Antibody substitutions against a FlbD family protein

A methionine, lying where a helix runs alongside an acidic strand, marks this site on a putative flagellar FlbD family protein from Bacillota. The binder is an antibody Fv. All structures and binding changes here are computed, and none has been confirmed by measurement.

Target: MIKLTKFNSQTNKKGEFVLNAEIIETIEETPDTVITLTNGKKFIVEEAMDEIVRRVMKYRRALHQF

Starting design: VH: QVQLVQSGAEVKKPGSSVKVSCKASGGSSSNFSISWVRQAPGQGLEWMGWISKLFGGTNYAQKFQGRVIITADESSNTAYMELNSLKSEDTAVYYCAKNVLSKKLDIRNLRFSDLGIWGQGTMVTVSS VL: DIVLTQTPLSLPVSLGDQASISCRSSQSLIDYFGENNLHWYLQKPGQSPKLLIYKASNRESGVPDRFSGSGSGTDFTLKISRVEAEDLGVYFCSQIDSSGIFTFGAGTKLELK

Structure prediction before any mutation:
């Protein structure tokens, strides 16, 4: 699981949420950071693409010893 | 296209230190890592270490542990390599090199260890 | 550290020859996803190294198809089907281990007879 941040327009606040890293398929910056899940669902997040990849790799190393 | 531009050649005395800069310019400035690789005259490539957002810090080759400090200044897109206690055997061309992620990544097929972009090299001469 | 052993260290050729360069690793280079983290570079005289092949067999953009990489685990080969003058220089293989430490092979100099 990794923690990410999306903008909640109804509260005008940034909302933190936790996402299962195993269901992430792609990450794209154009210029917003968009995560696409394996089921096709998309999220716009505040974190830069390289930071998300770092968190995913840290999660994987914790599970798989690298 | 991203370019890496390094600081100019240096002549140093034994026992001193050198700090070489590596500025990224053009294209996307997002970096997972910056590696430093040296090449003594007529010799092969020797990896010294890297600073990596992917691995959350610095790693150094055992040979250079304790003598090399690799840092980065994100505001200027510049990485630095400082080598201390210089010896004549440290005479070499010093390269910075990096990989860059594309604007769209497949998480199952990451490219992170291939060095696709290289600086022009910085000659450091250590002589008494 | 993982040792990469390249053979031969010098490879004299005539233009148009096929060339074959070996890189042998002291440990398997297959990562968690089954990919080989073995890469090939060419350094032409007076130039910085240039990436040719990543992950054992994938050509980098702009690299001619006369270059091919093969192998898995510990034994890897770079082949040039028809050597051209622009292919002359020193070829290096590289890898990263599970601790994030890179090493290079010693290099193979491709030079005219």

H: and L: mark the antibody's heavy and light chains, each numbered sequentially; unprefixed residues are the target's. The starting design, which the modelling cannot place reliably, is the first lead.

Should H:F55I with H:I107V be avoided? Prediction: no, the pair boosts binding and becomes the current lead. A defined complex emerges, with H:Ile55 in CDR-H2 against Phe66. In CDR-H3, H:Val107 nestles against Ile24, Glu25 and Ile27 and forms a backbone hydrogen bond with Glu25. Valine's branched shape suits strand pairing, but neither substitution can be credited alone.

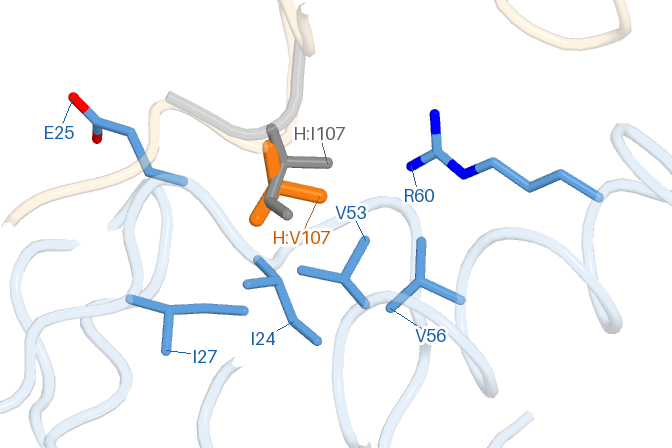
H:I107V near Ile24, Glu25 and Ile27, with the old side chain gray, the new one orange and target residues blue. Here and below, any dashes link polar atoms that lie close in one sampled model; a bond that most other predictions lack is treated as absent in the text.

If H:I55L were made, would binding suffer? Prediction: yes, severely. H:Ile55 rests against Phe66, whereas the leucine candidate has no dependable placement. The two side chains are equally large and similarly nonpolar, so branching may matter, though this contact hardly explains so large a loss.

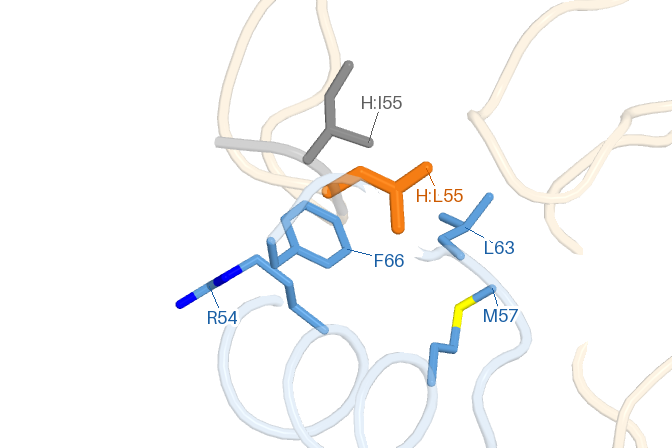
H:I55L overlaid on the lead's pose, near Met57 and Phe66.

Does the candidate with H:L54Y and H:F112V hold onto the target as well as the current lead? Prediction: no, it holds on less well. H:Tyr54 in CDR-H2 keeps leucine's contacts with Val53 and Met57, and H:Val112 in CDR-H3 still meets Met57. Elsewhere, H:Val107 gains Val56, and L:Tyr32 reaches Glu22 and Leu63. These contacts leave the decline unexplained.

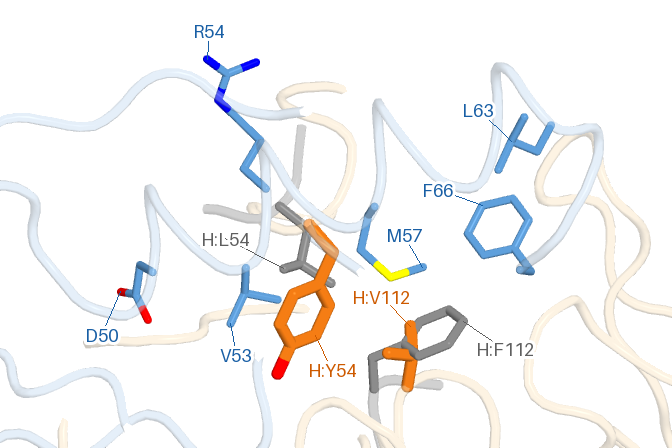
H:L54Y and H:F112V near Val53 and Met57.

Should H:R111V be avoided? Prediction: no, binding improves, making this the current lead. Neither arginine nor valine at this CDR-H3 position keeps in contact with the target, so the effect is probably indirect, perhaps through loop shape. The pose shifts: H:Ser30 gains contact with Asp50 and a hydrogen bond to Glu51, and H:Leu54 meets Arg54. Meanwhile H:Lys53 gives up its salt bridge to Asp50, and H:Lys104 leaves Thr26.

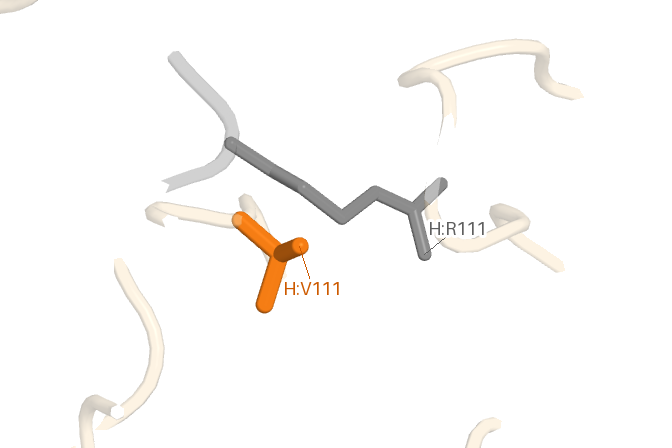
H:R111V, with no target residue close enough to draw.

Would H:L101E harm binding? Prediction: yes, greatly. H:Leu101 in CDR-H3 lies against Met49, Asp50 and Val53 on the helix; with glutamate, no reliable complex emerges. A negative charge probably fits poorly between nonpolar side chains and next to an aspartate.

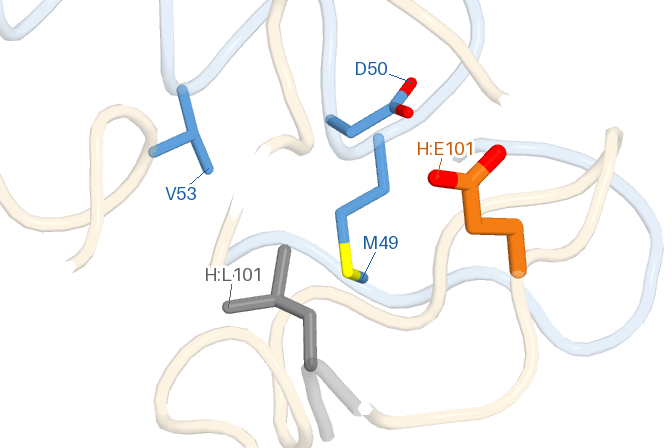
H:L101E overlaid on the lead's pose, near Met49, Asp50 and Val53.

With H:S30G and H:S102Y, does the antibody keep its grip? Prediction: no, it holds on far less well. In CDR-H1, H:Ser30 hydrogen-bonds to Glu51 and, through its backbone, to Asp50; glycine offers only a backbone hydrogen bond to Arg54. In CDR-H3, H:Tyr102 merely grazes Met49, as serine does. Losing the serine's bonds at H:30 is a plausible cause, but the tyrosine may contribute.

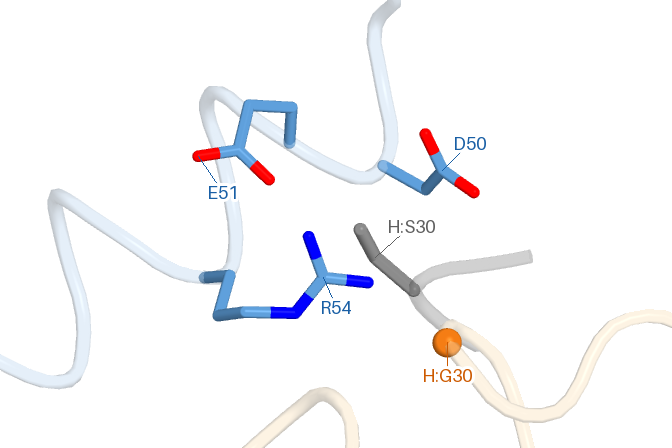
H:S30G near Asp50, Glu51 and Arg54.

Is H:K103V one to avoid? Prediction: yes, binding drops sharply. H:Lys103 in CDR-H3 holds Glu29 through both a backbone hydrogen bond and a salt bridge, while the valine candidate cannot be placed with confidence. Valine could in principle keep the backbone bond, which suggests that lysine's reach and charge matter here.

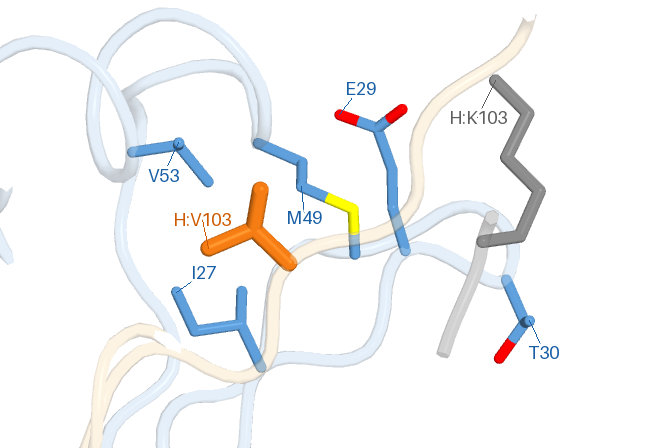
H:K103V overlaid on the lead's pose, near Ile27 and Glu29.

If H:L105D were made, would binding suffer? Prediction: yes, badly. H:Leu105 in CDR-H3 pairs its backbone with Ile27 and leans its side chain on Met49. With aspartate, the binding mode becomes uncertain. A short, charged side chain probably covers the methionine poorly and may be repelled by the acidic strand.

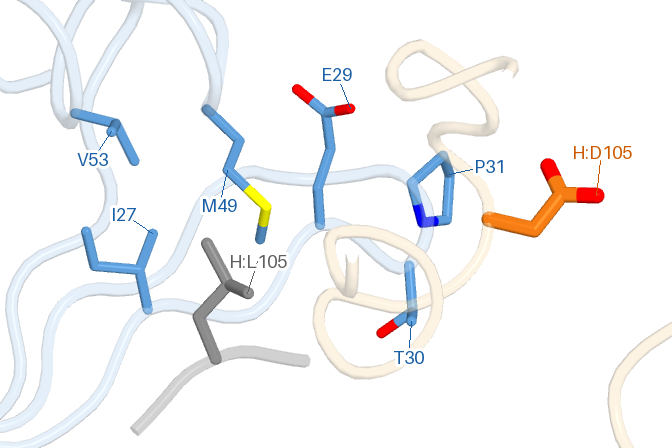
H:L105D overlaid on the lead's pose, near Ile27, Glu29 and Met49.

Does the H:L110W candidate hold on as well as before? Prediction: no, its hold weakens. H:Leu110 in CDR-H3 covers Val53 and Met57, but tryptophan makes no lasting contact. H:Ile55 picks up Met57, and H:Val107 loses Thr26. The broad ring seems too bulky to take leucine's place.

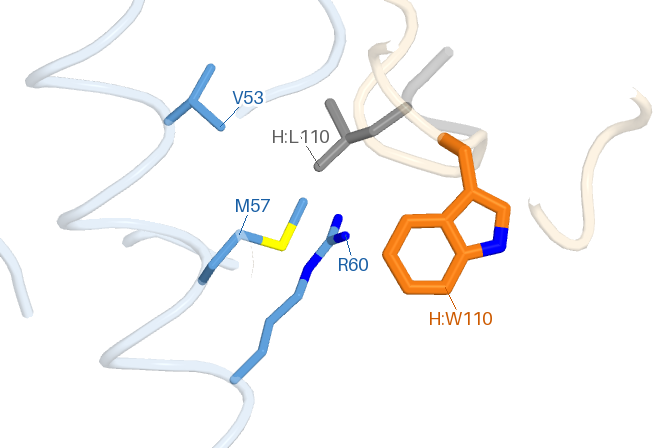
H:L110W near Val53, Met57 and Arg60.

Should H:N31I with L:F33Y be avoided? Prediction: yes, binding falls steeply. H:Asn31 in CDR-H1 brushes Asp50, a touch that isoleucine loses. In CDR-L1, L:Phe33 sits against Thr26 and Glu28, whereas tyrosine only skims Thr26. H:Ser30 also loses its Asp50 packing and Glu51 bond, and H:Val107 leaves Thr26. Either the lost amide or the added hydroxyl could be unsettling the fit.

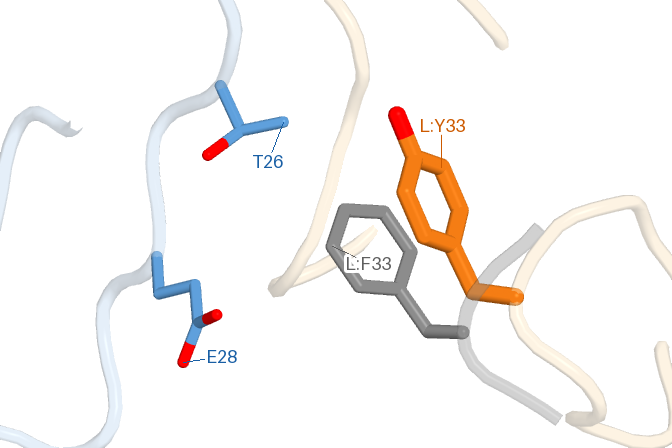
L:F33Y near Thr26 and Glu28.

Would binding suffer from H:L101P with H:L110P? Prediction: yes, heavily. H:Pro101 loses leucine's contacts with Met49, Asp50 and Val53, and H:Pro110 trades packing against Val53 and Met57 for glancing touches of Met57 and Arg60. H:Ser30 loses its Asp50 packing and Glu51 bond, although the H:Ile55 backbone gains a hydrogen bond to Arg61. The prolines probably both shrink the nonpolar surface and distort the loop.

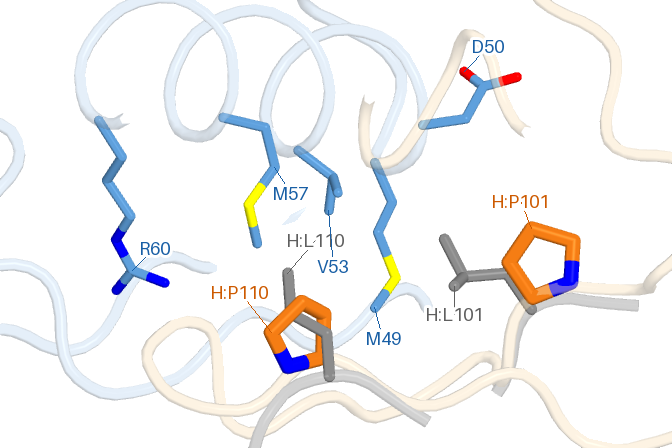
H:L101P and H:L110P near Met49, Val53 and Met57.

Does the candidate with H:L105Q and L:Y32E hold on as well as before? Prediction: yes, and even better, so it becomes the current lead. H:Gln105 preserves the backbone bond to Ile27 and the contact with Met49; unlike aspartate, it is long and uncharged. In CDR-L1, L:Glu32 gives up tyrosine's hydrogen bond to Glu25 and contact with Thr26, and H:Val107 also leaves Thr26. The contacts do not explain the gain, which could come from either substitution.

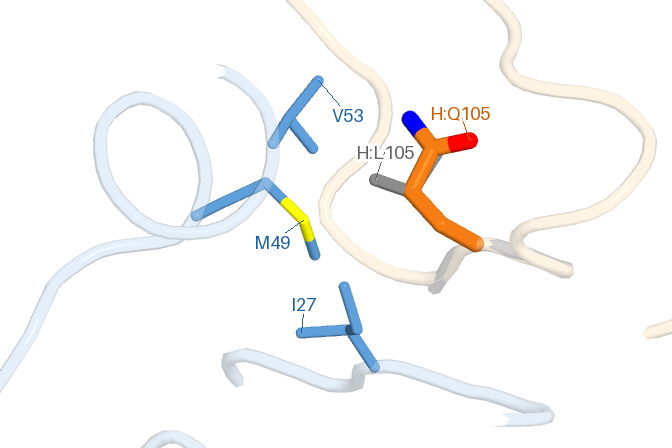
H:L105Q near Ile27, Met49 and Val53.

Should H:Q105L with H:V107I be avoided? Prediction: yes, binding drops. Both restore starting residues. H:Leu105 keeps glutamine's contacts with Ile27 and Met49. H:Ile107 keeps valine's strand contacts and backbone bonds to Glu25 and Arg60, and adds Val56, while H:Ser30 gains packing against Glu51. The extra contact brings no predicted benefit, and the cause of the loss is unclear.

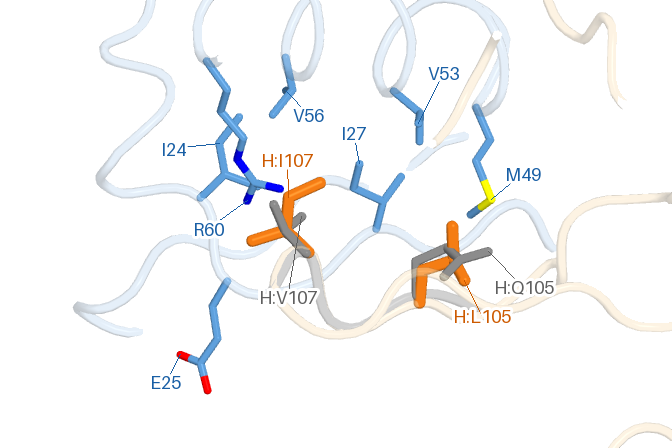
H:V107I and H:Q105L near Ile27, Met49 and Val56.

If H:S30W and H:S102W were made, would binding suffer? Prediction: yes, greatly. In the current lead, H:Ser30 fits against Asp50 and Arg54 and hydrogen-bonds to Glu51, while H:Ser102 grazes Met49. The tryptophan candidate finds no trustworthy pose. Crowding is a likely reason, though it cannot be pinned on either position.

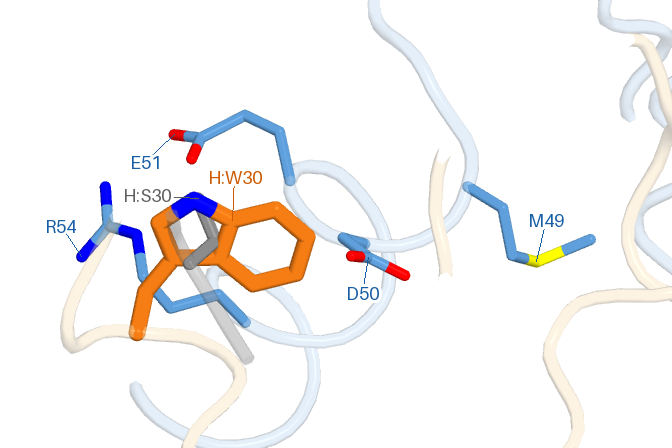
H:S30W overlaid on the lead's pose, near Asp50, Glu51 and Arg54.

With H:S29G and H:L110K, is the target held as firmly? Prediction: no, far less firmly. H:Ser29 in CDR-H1 has no persistent target contact, H:Leu110 covers Val53 and Met57, and replacing both leaves the pose unresolved. Lysine would bring a charge to a nonpolar patch near Arg60, making it the likelier culprit, though glycine may also loosen its loop.

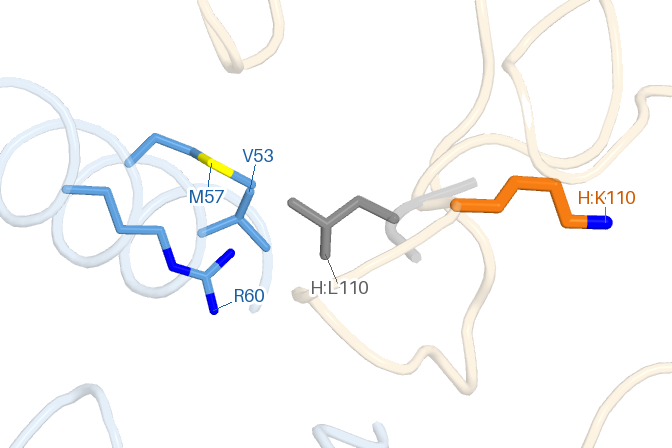
H:L110K near Val53, Met57 and Arg60.

Should H:L54I with H:S102G be avoided? Prediction: yes, binding declines. H:Leu54 touches Val53 and Arg54, while isoleucine touches Asp50 and Val53. H:Gly102 stays at the fringe of Met49, like serine. Altered packing or a more flexible CDR-H3 could be responsible.

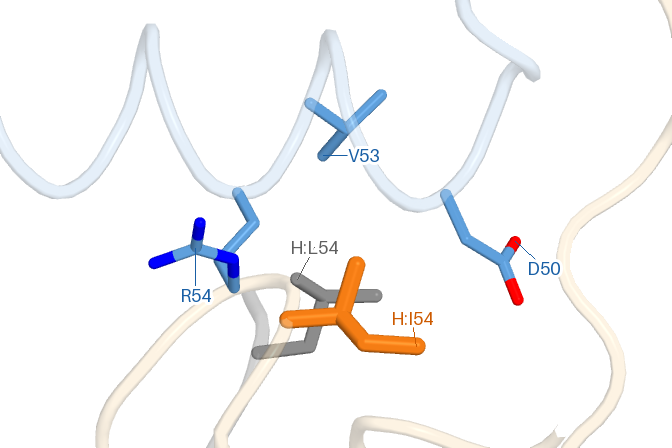
H:L54I near Asp50, Val53 and Arg54.

The best design overall carries H:F55I, H:I107V, H:R111V, H:L105Q and L:Y32E. It is predicted to bind far better than the starting design, through a confidently modelled interface.

Final design: VH: QVQLVQSGAEVKKPGSSVKVSCKASGGSSSNFSISWVRQAPGQGLEWMGWISKLIGGTNYAQKFQGRVIITADESSNTAYMELNSLKSEDTAVYYCAKNVLSKKQDVRNLVFSDLGIWGQGTMVTVSS VL: DIVLTQTPLSLPVSLGDQASISCRSSQSLIDEFGENNLHWYLQKPGQSPKLLIYKASNRESGVPDRFSGSGSGTDFTLKISRVEAEDLGVYFCSQIDSSGIFTFGAGTKLELK

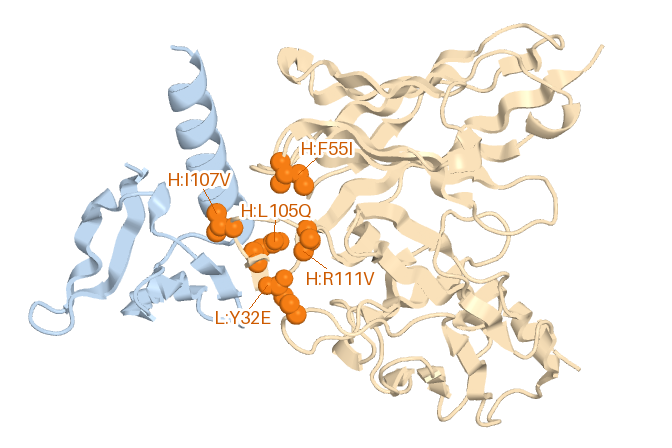
The final complex, with the target pale blue, the binder pale orange and side chains that differ from the start as orange spheres.

For this target, the predictions favor a CDR-H3 that pairs its backbone with the strand at Glu25, Ile27 and Glu29 while covering the helix at Met49, Val53 and Met57. Along the strand, that means a long, positive lysine at H:103, an uncharged side chain such as glutamine at H:105, and a compact valine at H:107. Against the helix, it means leucines at H:101 and H:110, supported by H:Leu54 and a small hydrogen-bonding serine at H:30. L:Phe33 covers Thr26, although it, H:30, H:54 and H:107 are only tested alongside other substitutions. Isoleucine at H:55 and valine at H:111 are also favored, for reasons the final contacts do not reveal.

The predictions argue against acidic residues at H:101 or H:105, losing the lysine at H:103, tryptophan at H:110 and leucine at H:55. Paired substitutions also cast doubt on prolines in place of the CDR-H3 leucines, a charge at H:110, and replacing the serines at H:30 and H:102.